The target is a BrnT family toxin.

Target sequence: MIKLIIKRIIWLEEFIEKIYLKHNVKQKEVYEILFGNTLYRFVEKGHRKNENIFVGLGKTPNERYLIVFFVYKKDGSVLVISARDMTKKEKKHYDNEK

Starting binder sequence: HPTEAEERYFMSSVERALKKYGVDLDLFFRVAREHGVKLGASTIPALKQFAAFLRDLVKRSTSPNAGDAYKEILIRYVALVF

Predicted starting complex, target first:
Amino acid sequence: MIKLIIKRIIWLEEFIEKIYLKHNVKQKEVYEILFGNTLYRFVEKGHRKNENIFVGLGKTPNERYLIVFFVYKKDGSVLVISARDMTKKEKKHYDNEK
Amino acid sequence: HPTEAEERYFMSSVERALKKYGVDLDLFFRVAREHGVKLGASTIPALKQFAAFLRDLVKRSTSPNAGDAYKEILIRYVALVF
Repeated sequence: MIKLIIKRIIWLEEFIEKIYLKHNVKQKEVYEILFGNTLYRFVEKGHRKNENIFVGLGKTPNERYLIVFFVYKKDGSVLVISARDMTKKEKKHYDNEK
Repeated sequence: HPTEAEERYFMSSVERALKKYGVDLDLFFRVAREHGVKLGASTIPALKQFAAFLRDLVKRSTSPNAGDAYKEILIRYVALVF
């Protein structure tokens, strides 16, 4: 089980806009996931050591299942790249792991 | 899935990043061809394959700033496909 300590979220305006327009996900919902009871998975190595890509799977207080794609840095900073609703397969995986 | 317009915009962003950081565009396309890089798949395996291609590109590039190109392109790829 991966545990990440997230201290702050860094946003790029272009990603905020794309996430909202394409996936109907608001920044508030991403915060609810990343600071809630989140299942993290390592995805890929980043450009530098300790700047890796992860996903976070979680459920908002309103029962919305989201998957968040982000860069995690060792200082606890997160750059959010994208977020969307989970697929049915992802929901099943998440429910089985939680 | 990205549209053709989103893919074209992504490729324009890639070209700008390569020029910004001094990475040869011809090298990019040669290495991409060797790895069989395709856009459109919105899967984790496809992302891993794309990242491996970029690491090979950085390894073959003579630019000291190729790692910055890697970072910028990889993040934009994730934003494109997810």

All structures and outcomes below are computational predictions, untested by experiment.

## Variant 1: L47D+K48M+G67I+F82L

Binder L47 rests on target V43, K48 hydrogen-bonds to the V43 backbone, and G67 grazes target H47. Binder F82 lies against target F69, its backbone hydrogen-bonding to H23 and S82. Introducing these mutations sharply decreases predicted affinity. No reliable binding mode emerges, and no single mutation can be blamed.

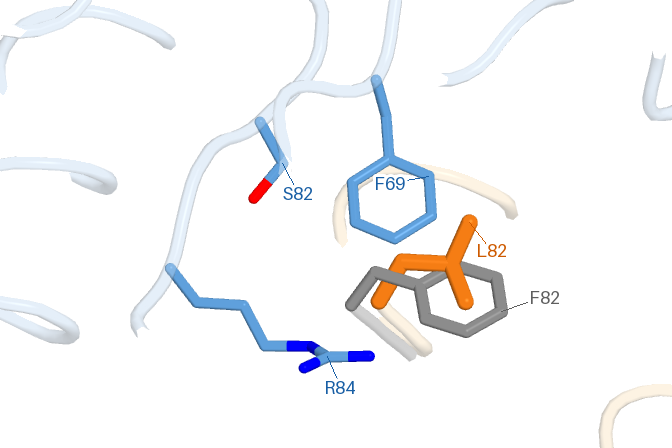
F82L near target F69, S82 and R84, with the old side chain in gray, the new one in orange and target residues in blue. Each close-up shows one of several predicted models, with close polar atoms joined by dashes; a bond that most other predictions lack is treated as absent in the text.

## Variant 2: D68N

D68, in binder helix 4, forms a salt bridge with target R48. With D68N in place, the binder appears in the prediction to match the incumbent, still the starting design, which is retained. N68 makes no lasting contact, suggesting that the bridge is dispensable.

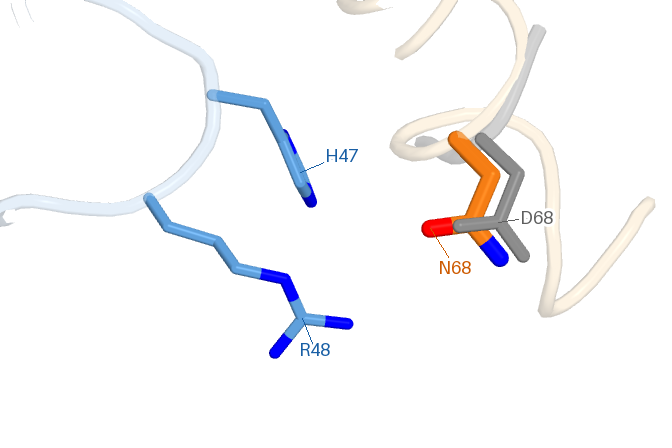
D68N beside target H47 and R48.

## Variant 3: V78R

V78, in binder helix 4, sits against target F69 and I81. With V78R in place, the binder is predicted to underperform the incumbent by a wide margin. Its placement becomes uncertain, probably because a long, charged side chain fits poorly on this hydrophobic patch.

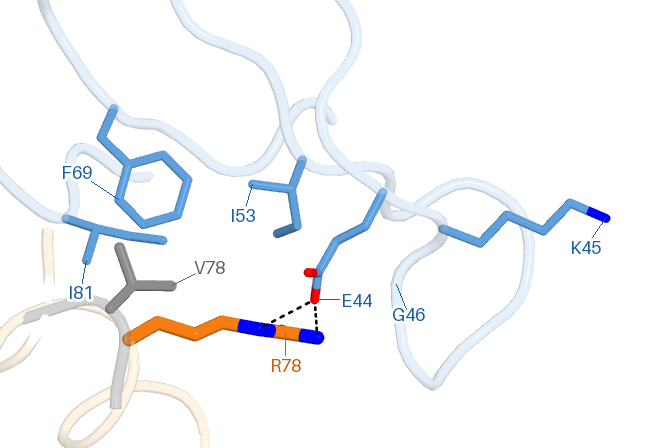
V78R with target residues including I53, F69 and I81.

## Variant 4: F82H

The binder's C-terminal F82 contacts target F69 and bonds through its backbone to H23 and S82. When histidine is put here, predicted affinity rises, and this variant becomes the incumbent. H82 keeps those contacts and adds hydrogen bonds to target R84 and, through its backbone, K18, although binder I44 leaves target V43. A polar ring likely suits a site that is both aromatic and charged.

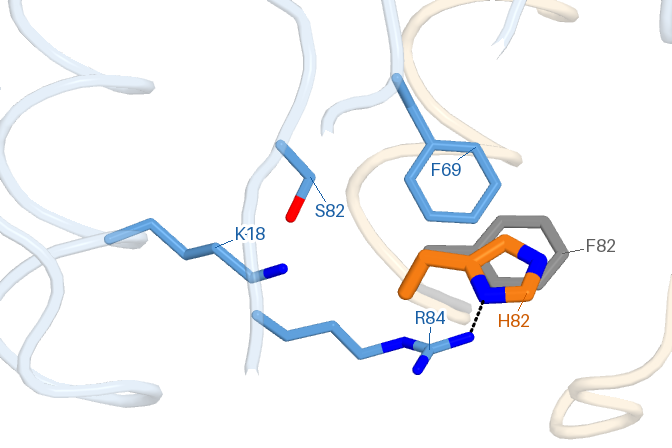
F82H among target K18, F69, S82 and R84.

## Variant 5: P2Q+A51K+R76N+H82W

Binder P2 brushes target K22, A51 rests on target E44, and R76 pairs with target E14. Binder H82 engages target K18, H23, F69, S82 and R84. With these substitutions, the binder ends up binding far worse in the model. No dependable complex forms. Tryptophan may crowd the histidine's site, but its effect is not isolated.

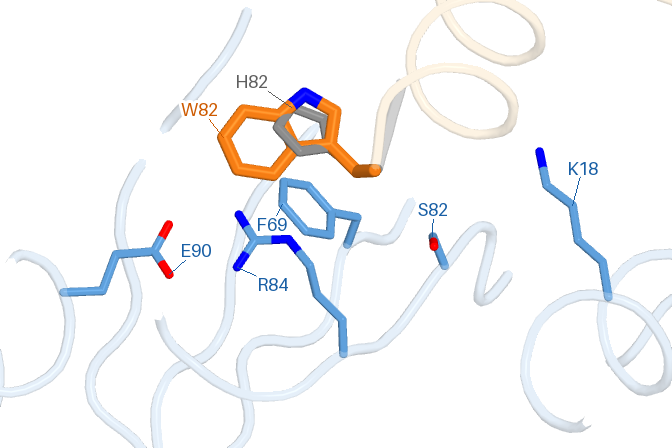
H82W near target K18, F69, S82 and R84.

## Variant 6: K71D

K71, in binder helix 4, lies against target E51 in a salt bridge. Computed against the incumbent, K71D is positive for binding and is carried forward. D71 contacts target H47 and hydrogen-bonds to the backbone of H47 and R48. A short acceptor probably suits this loop's backbone amides, and the mutation also removes a positive charge near R48.

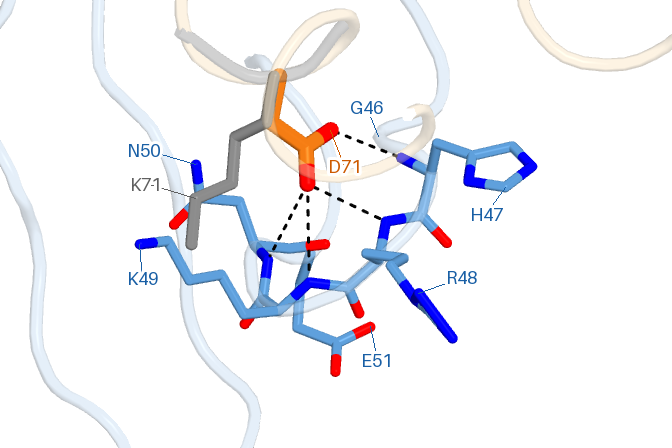
K71D with target H47, R48 and E51.

## Variant 7: V58I+Y70W+V78T+L80F

Binder V58 skims target H47, while Y70 hydrogen-bonds to the target K45 backbone and covers G46 and H47. Binder V78 contacts target F69 and I81, and L80 has no steady partner. Introducing this set greatly decreases predicted affinity. I58 and W70 both contact H47, T78 keeps the valine's partners, and F80 gains none. Losing the tyrosine's hydrogen bond and making position 78 more polar may both contribute.

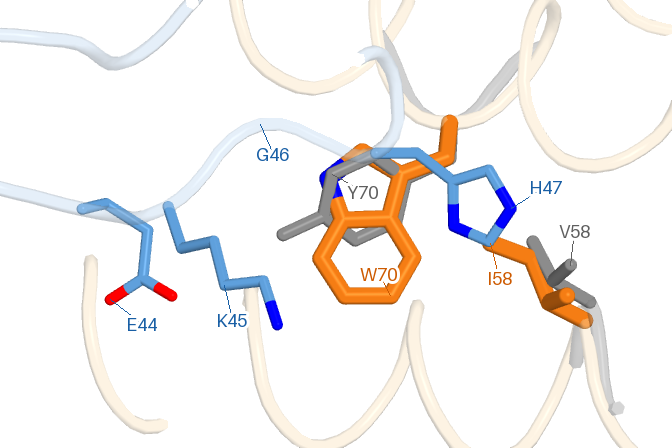
Y70W and V58I beside target K45, G46 and H47.

## Variant 8: R55D+V58Q+Y70N+R76K

Binder R55 and R76 form salt bridges with target E44 and E14, respectively. Binder V58 grazes target H47, and Y70 holds the target's K45–H47 loop. With these mutations in place, the modelled binder appears to fall far short of the incumbent. Its position is unresolved. Plausible causes include an acid facing E44 and the loss of the tyrosine ring.

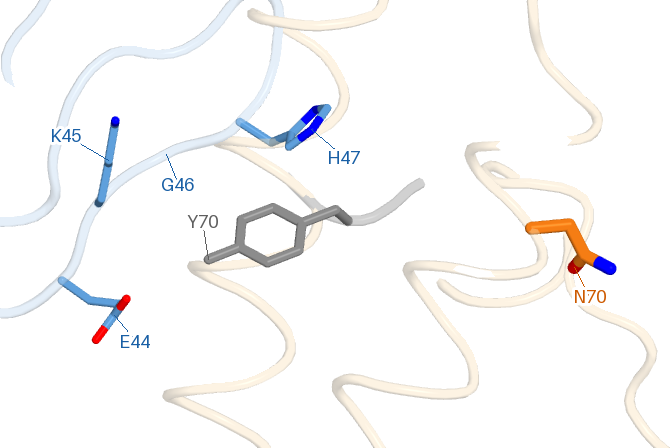
Y70N, overlaid on the earlier design's pose, near target K45, G46 and H47.

## Variant 9: L74D

L74, in binder helix 4, nestles against target E44 and I53. With L74D in place, the binder badly underperforms the incumbent in the prediction. No reliable docked structure results. Aspartate likely sacrifices hydrophobic contact with I53 while bringing a like charge toward E44.

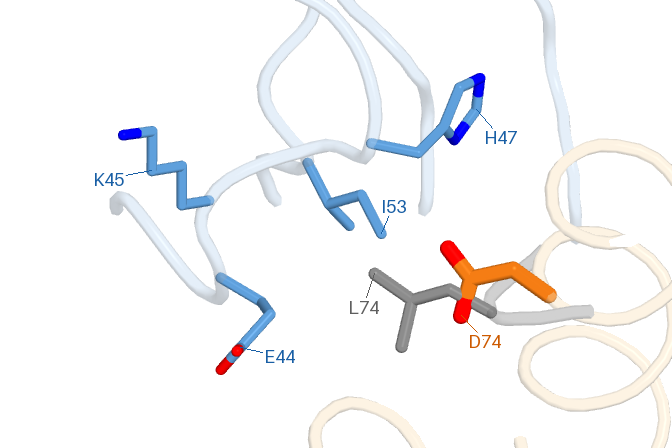
L74D with target E44, K45, H47 and I53.

## Variant 10: L47F

L47, in binder helix 3, only lightly contacts target V43 and E44. When phenylalanine is put here, predicted affinity falls. F47 makes fuller contact with both residues, so the contacts alone do not explain the loss.

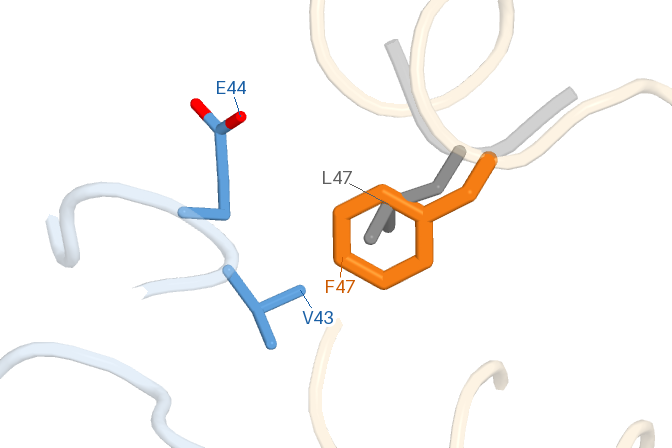
L47F beside target V43 and E44.

## Variant 11: E6L+Y21V+R55F+V78A

Binder E6 and R55 form salt bridges with target K22 and E44, respectively. Binder Y21 has no regular contact, and V78 rests on target F69 and I81. With this combination, the binder ends up with much weaker predicted binding. The model cannot place it reliably. Removing the charge pairs and shrinking a hydrophobic contact could each play a part.

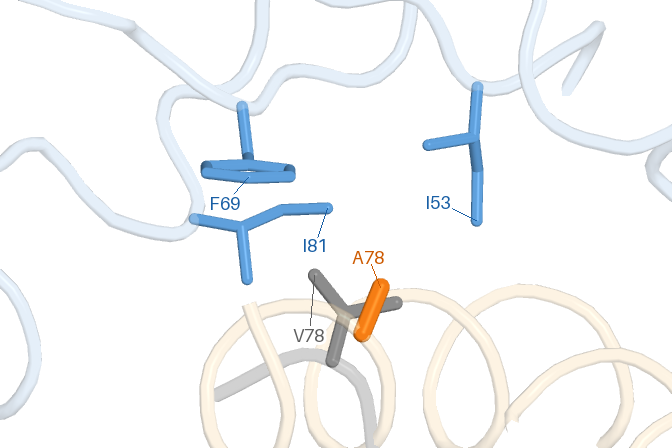
V78A, overlaid on the earlier design's pose, near target I53, F69 and I81.

## Variant 12: A79Y

A79, in binder helix 4, touches target F15 and bonds through its backbone to K18. Computed against the incumbent, A79Y is flat for binding and is not adopted. Y79 keeps these interactions, lies along target E14 and K18, and hydrogen-bonds to E14. Binder Y9 and I44 also gain contacts, yet the larger interface brings no evident benefit.

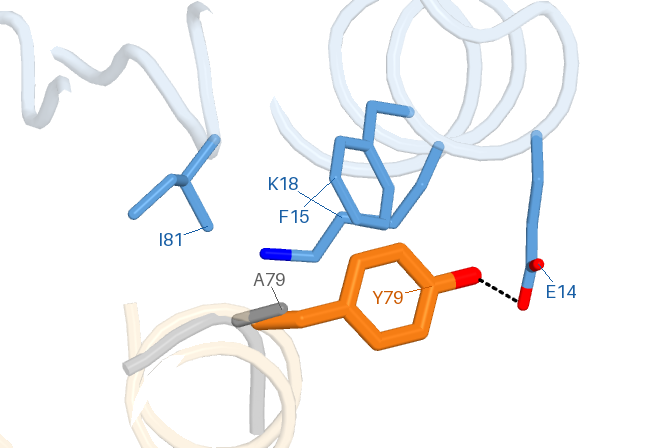
A79Y with target E14, F15, K18 and I81.

## Variant 13: E6K+P64K+L74I+A79E

Binder E6 pairs with target K22, and P64 has no stable partner. Binder L74 contacts target E44 and I53, while A79 meets target F15 and K18. Introducing these changes steeply decreases predicted affinity. No trustworthy binding mode remains. K6 may repel K22, and E79 may sit poorly by F15, but the effects cannot be separated.

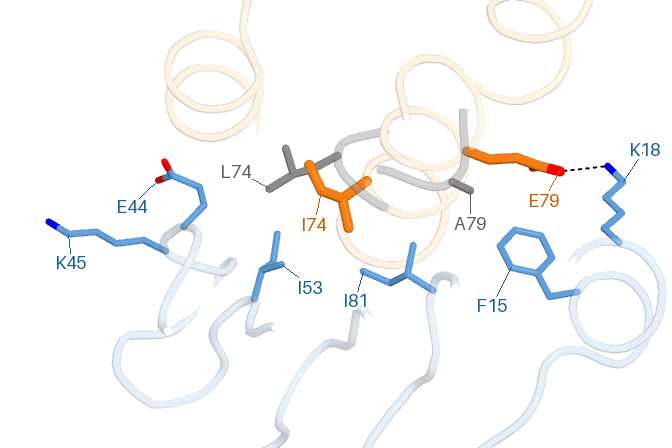
A79E and L74I near target F15, K18, E44 and I53.

## Variant 14: E7F+A51T+R60K+D68N

Binder E7 and R60 make no persistent target contact, A51 rests on target E44, and D68 now only brushes target R48. With these mutations in place, the binder is predicted to outbind the incumbent, and all four are carried forward. T51 keeps the E44 contact and adds a hydrogen bond to it. F7 and K60 gain no partners, and N68 still grazes R48. The threonine hydroxyl is a plausible explanation, but A51T is not tested alone.

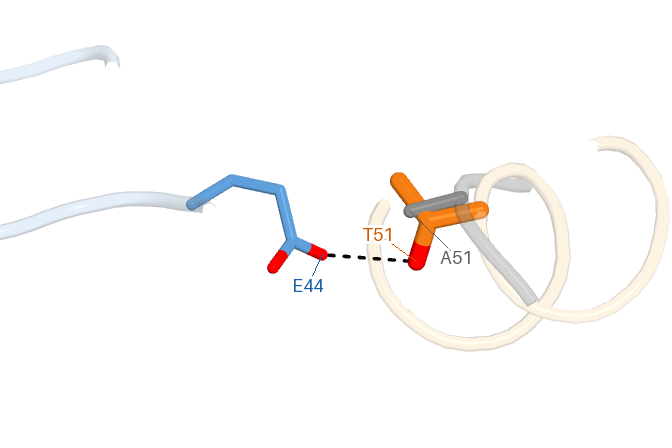
A51T beside target E44.

## Variant 15: A79N

Binder A79 touches target F15, with a backbone hydrogen bond to K18. With A79N in place, the binder matches the incumbent in predicted binding and does not replace it. N79 stays on F15 but exchanges the K18 bond for one to the target I81 backbone, perhaps an even trade.

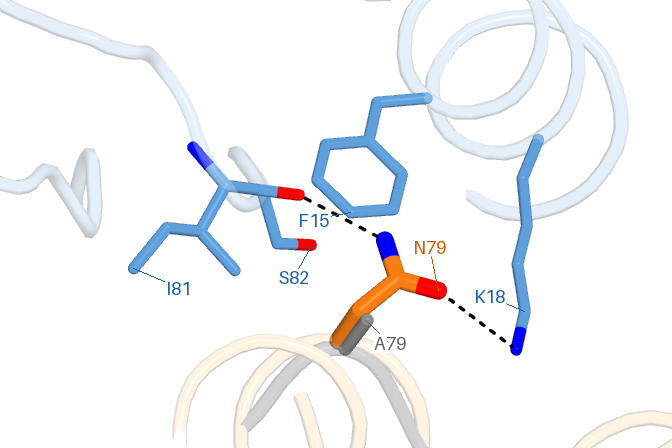
A79N with target F15, K18, I81 and S82.

## Variant 16: R55L+N68Q+D71N+V78I

Binder R55 pairs with target E44, N68 skims target R48, and V78 contacts target F69 and I81. Binder D71 grips the target's H47–R48 backbone, close to the like-charged E51. When these mutations are put in, predicted affinity holds, and the incumbent stays. L55 and Q68 make no steady contact, I78 keeps the valine's partners, and binder I75 loses target V71. N71 still touches H47 but hydrogen-bonds to E51 instead. Relief of repulsion may offset the lost interactions.

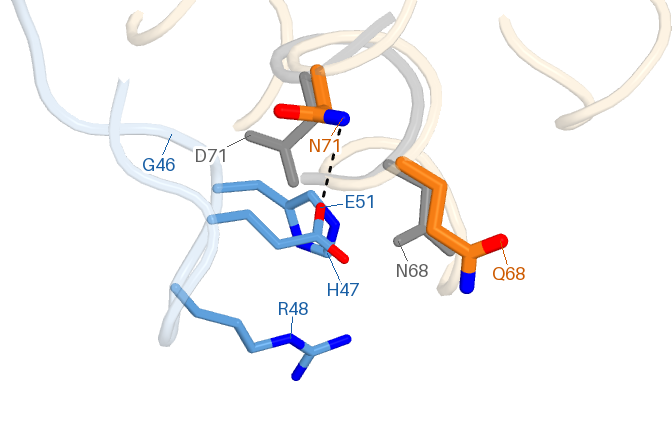
D71N and N68Q near target G46, H47, R48 and E51.

## Variant 17: A79L

Binder A79 lies against target F15 and bonds through its backbone to K18. As for A79L, the binder ends up with far worse predicted binding. L79 preserves both interactions and also leans on K18, so the contacts do not explain the drop. Nor does size alone, since the larger tyrosine is tolerated.

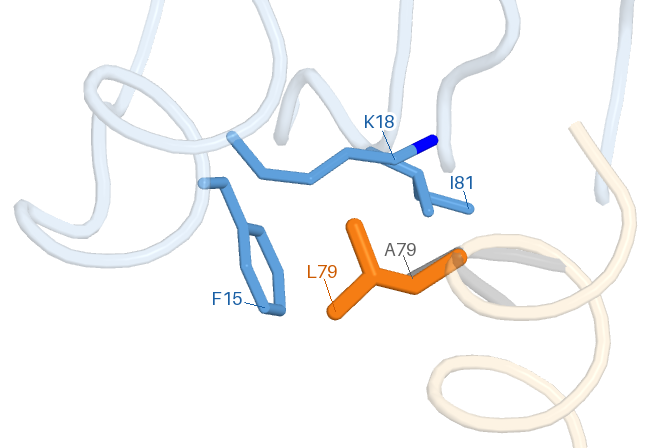
A79L with target F15, K18 and I81.

## Variant 18: R76E

R76, in binder helix 4, forms a salt bridge with target E14 and touches F15. Computed against the incumbent, R76E is roughly neutral for binding and is not kept. E76 loses both contacts and places a like charge near E14. This pairing therefore seems to contribute little, perhaps because solvent screens it.

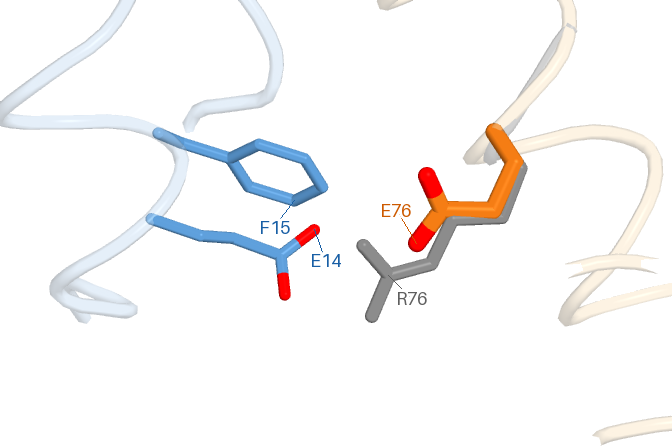
R76E beside target E14 and F15.

## Variant 19: Y9Q

Y9, in binder helix 1, hydrogen-bonds to target E14. Introducing Y9Q leaves predicted affinity essentially unchanged, and the incumbent is retained. Q9 has no lasting partner, while binder E6 settles against target K22. The bond to E14 again appears dispensable.

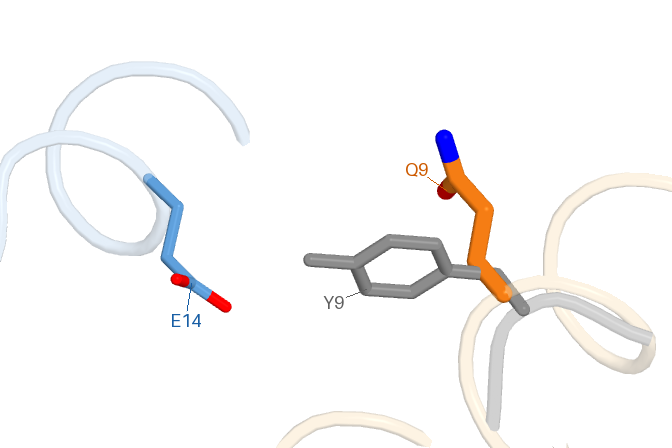
Y9Q near target E14.

## Final design and target preferences

The best design is variant 14, which carries E7F+A51T+R60K+D68N+K71D+F82H. It is predicted to bind far better than the starting design, with a confidently modelled interface.

Final binder sequence: HPTEAEFRYFMSSVERALKKYGVDLDLFFRVAREHGVKLGASTIPALKQFTAFLRDLVKKSTSPNAGNAYDEILIRYVALVH

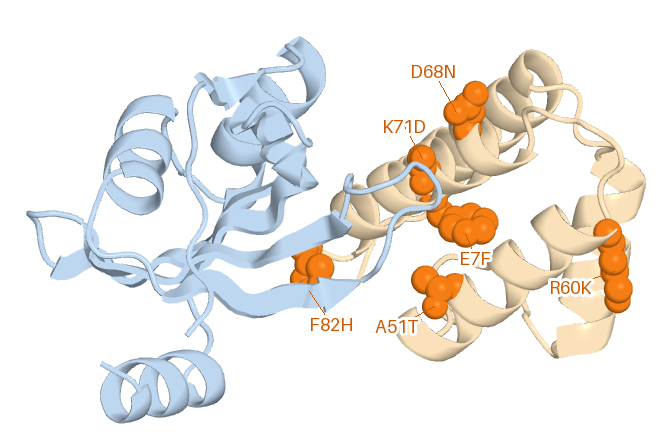
The final complex, with the target in pale blue, the binder in pale orange and side chains that differ from the start as orange spheres.

The predictions favor a hydrophobic face on binder helix 4, with L74 on target I53, I75 on target F15, V71 and I81, and V78 on target F69 and I81. Charge at 74 or 78 is strongly disfavored, whereas isoleucine at 78 is tolerated in combination. Position 75 is never varied.

Around this core, the predictions favor well-placed hydrogen bonds: histidine at binder position 82 for target F69 and R84, and aspartate rather than lysine at 71 for the target's H47–R48 backbone. Binder Y70 on the same loop and T51 on target E44 also look worth keeping, though both are changed only alongside other mutations.

The binder's salt bridges from positions 68 and 76, and its hydrogen bond from Y9, appear optional. Position 79 accepts alanine, asparagine or tyrosine, but leucine there and phenylalanine at 47 are best avoided: both add contact yet weaken predicted binding.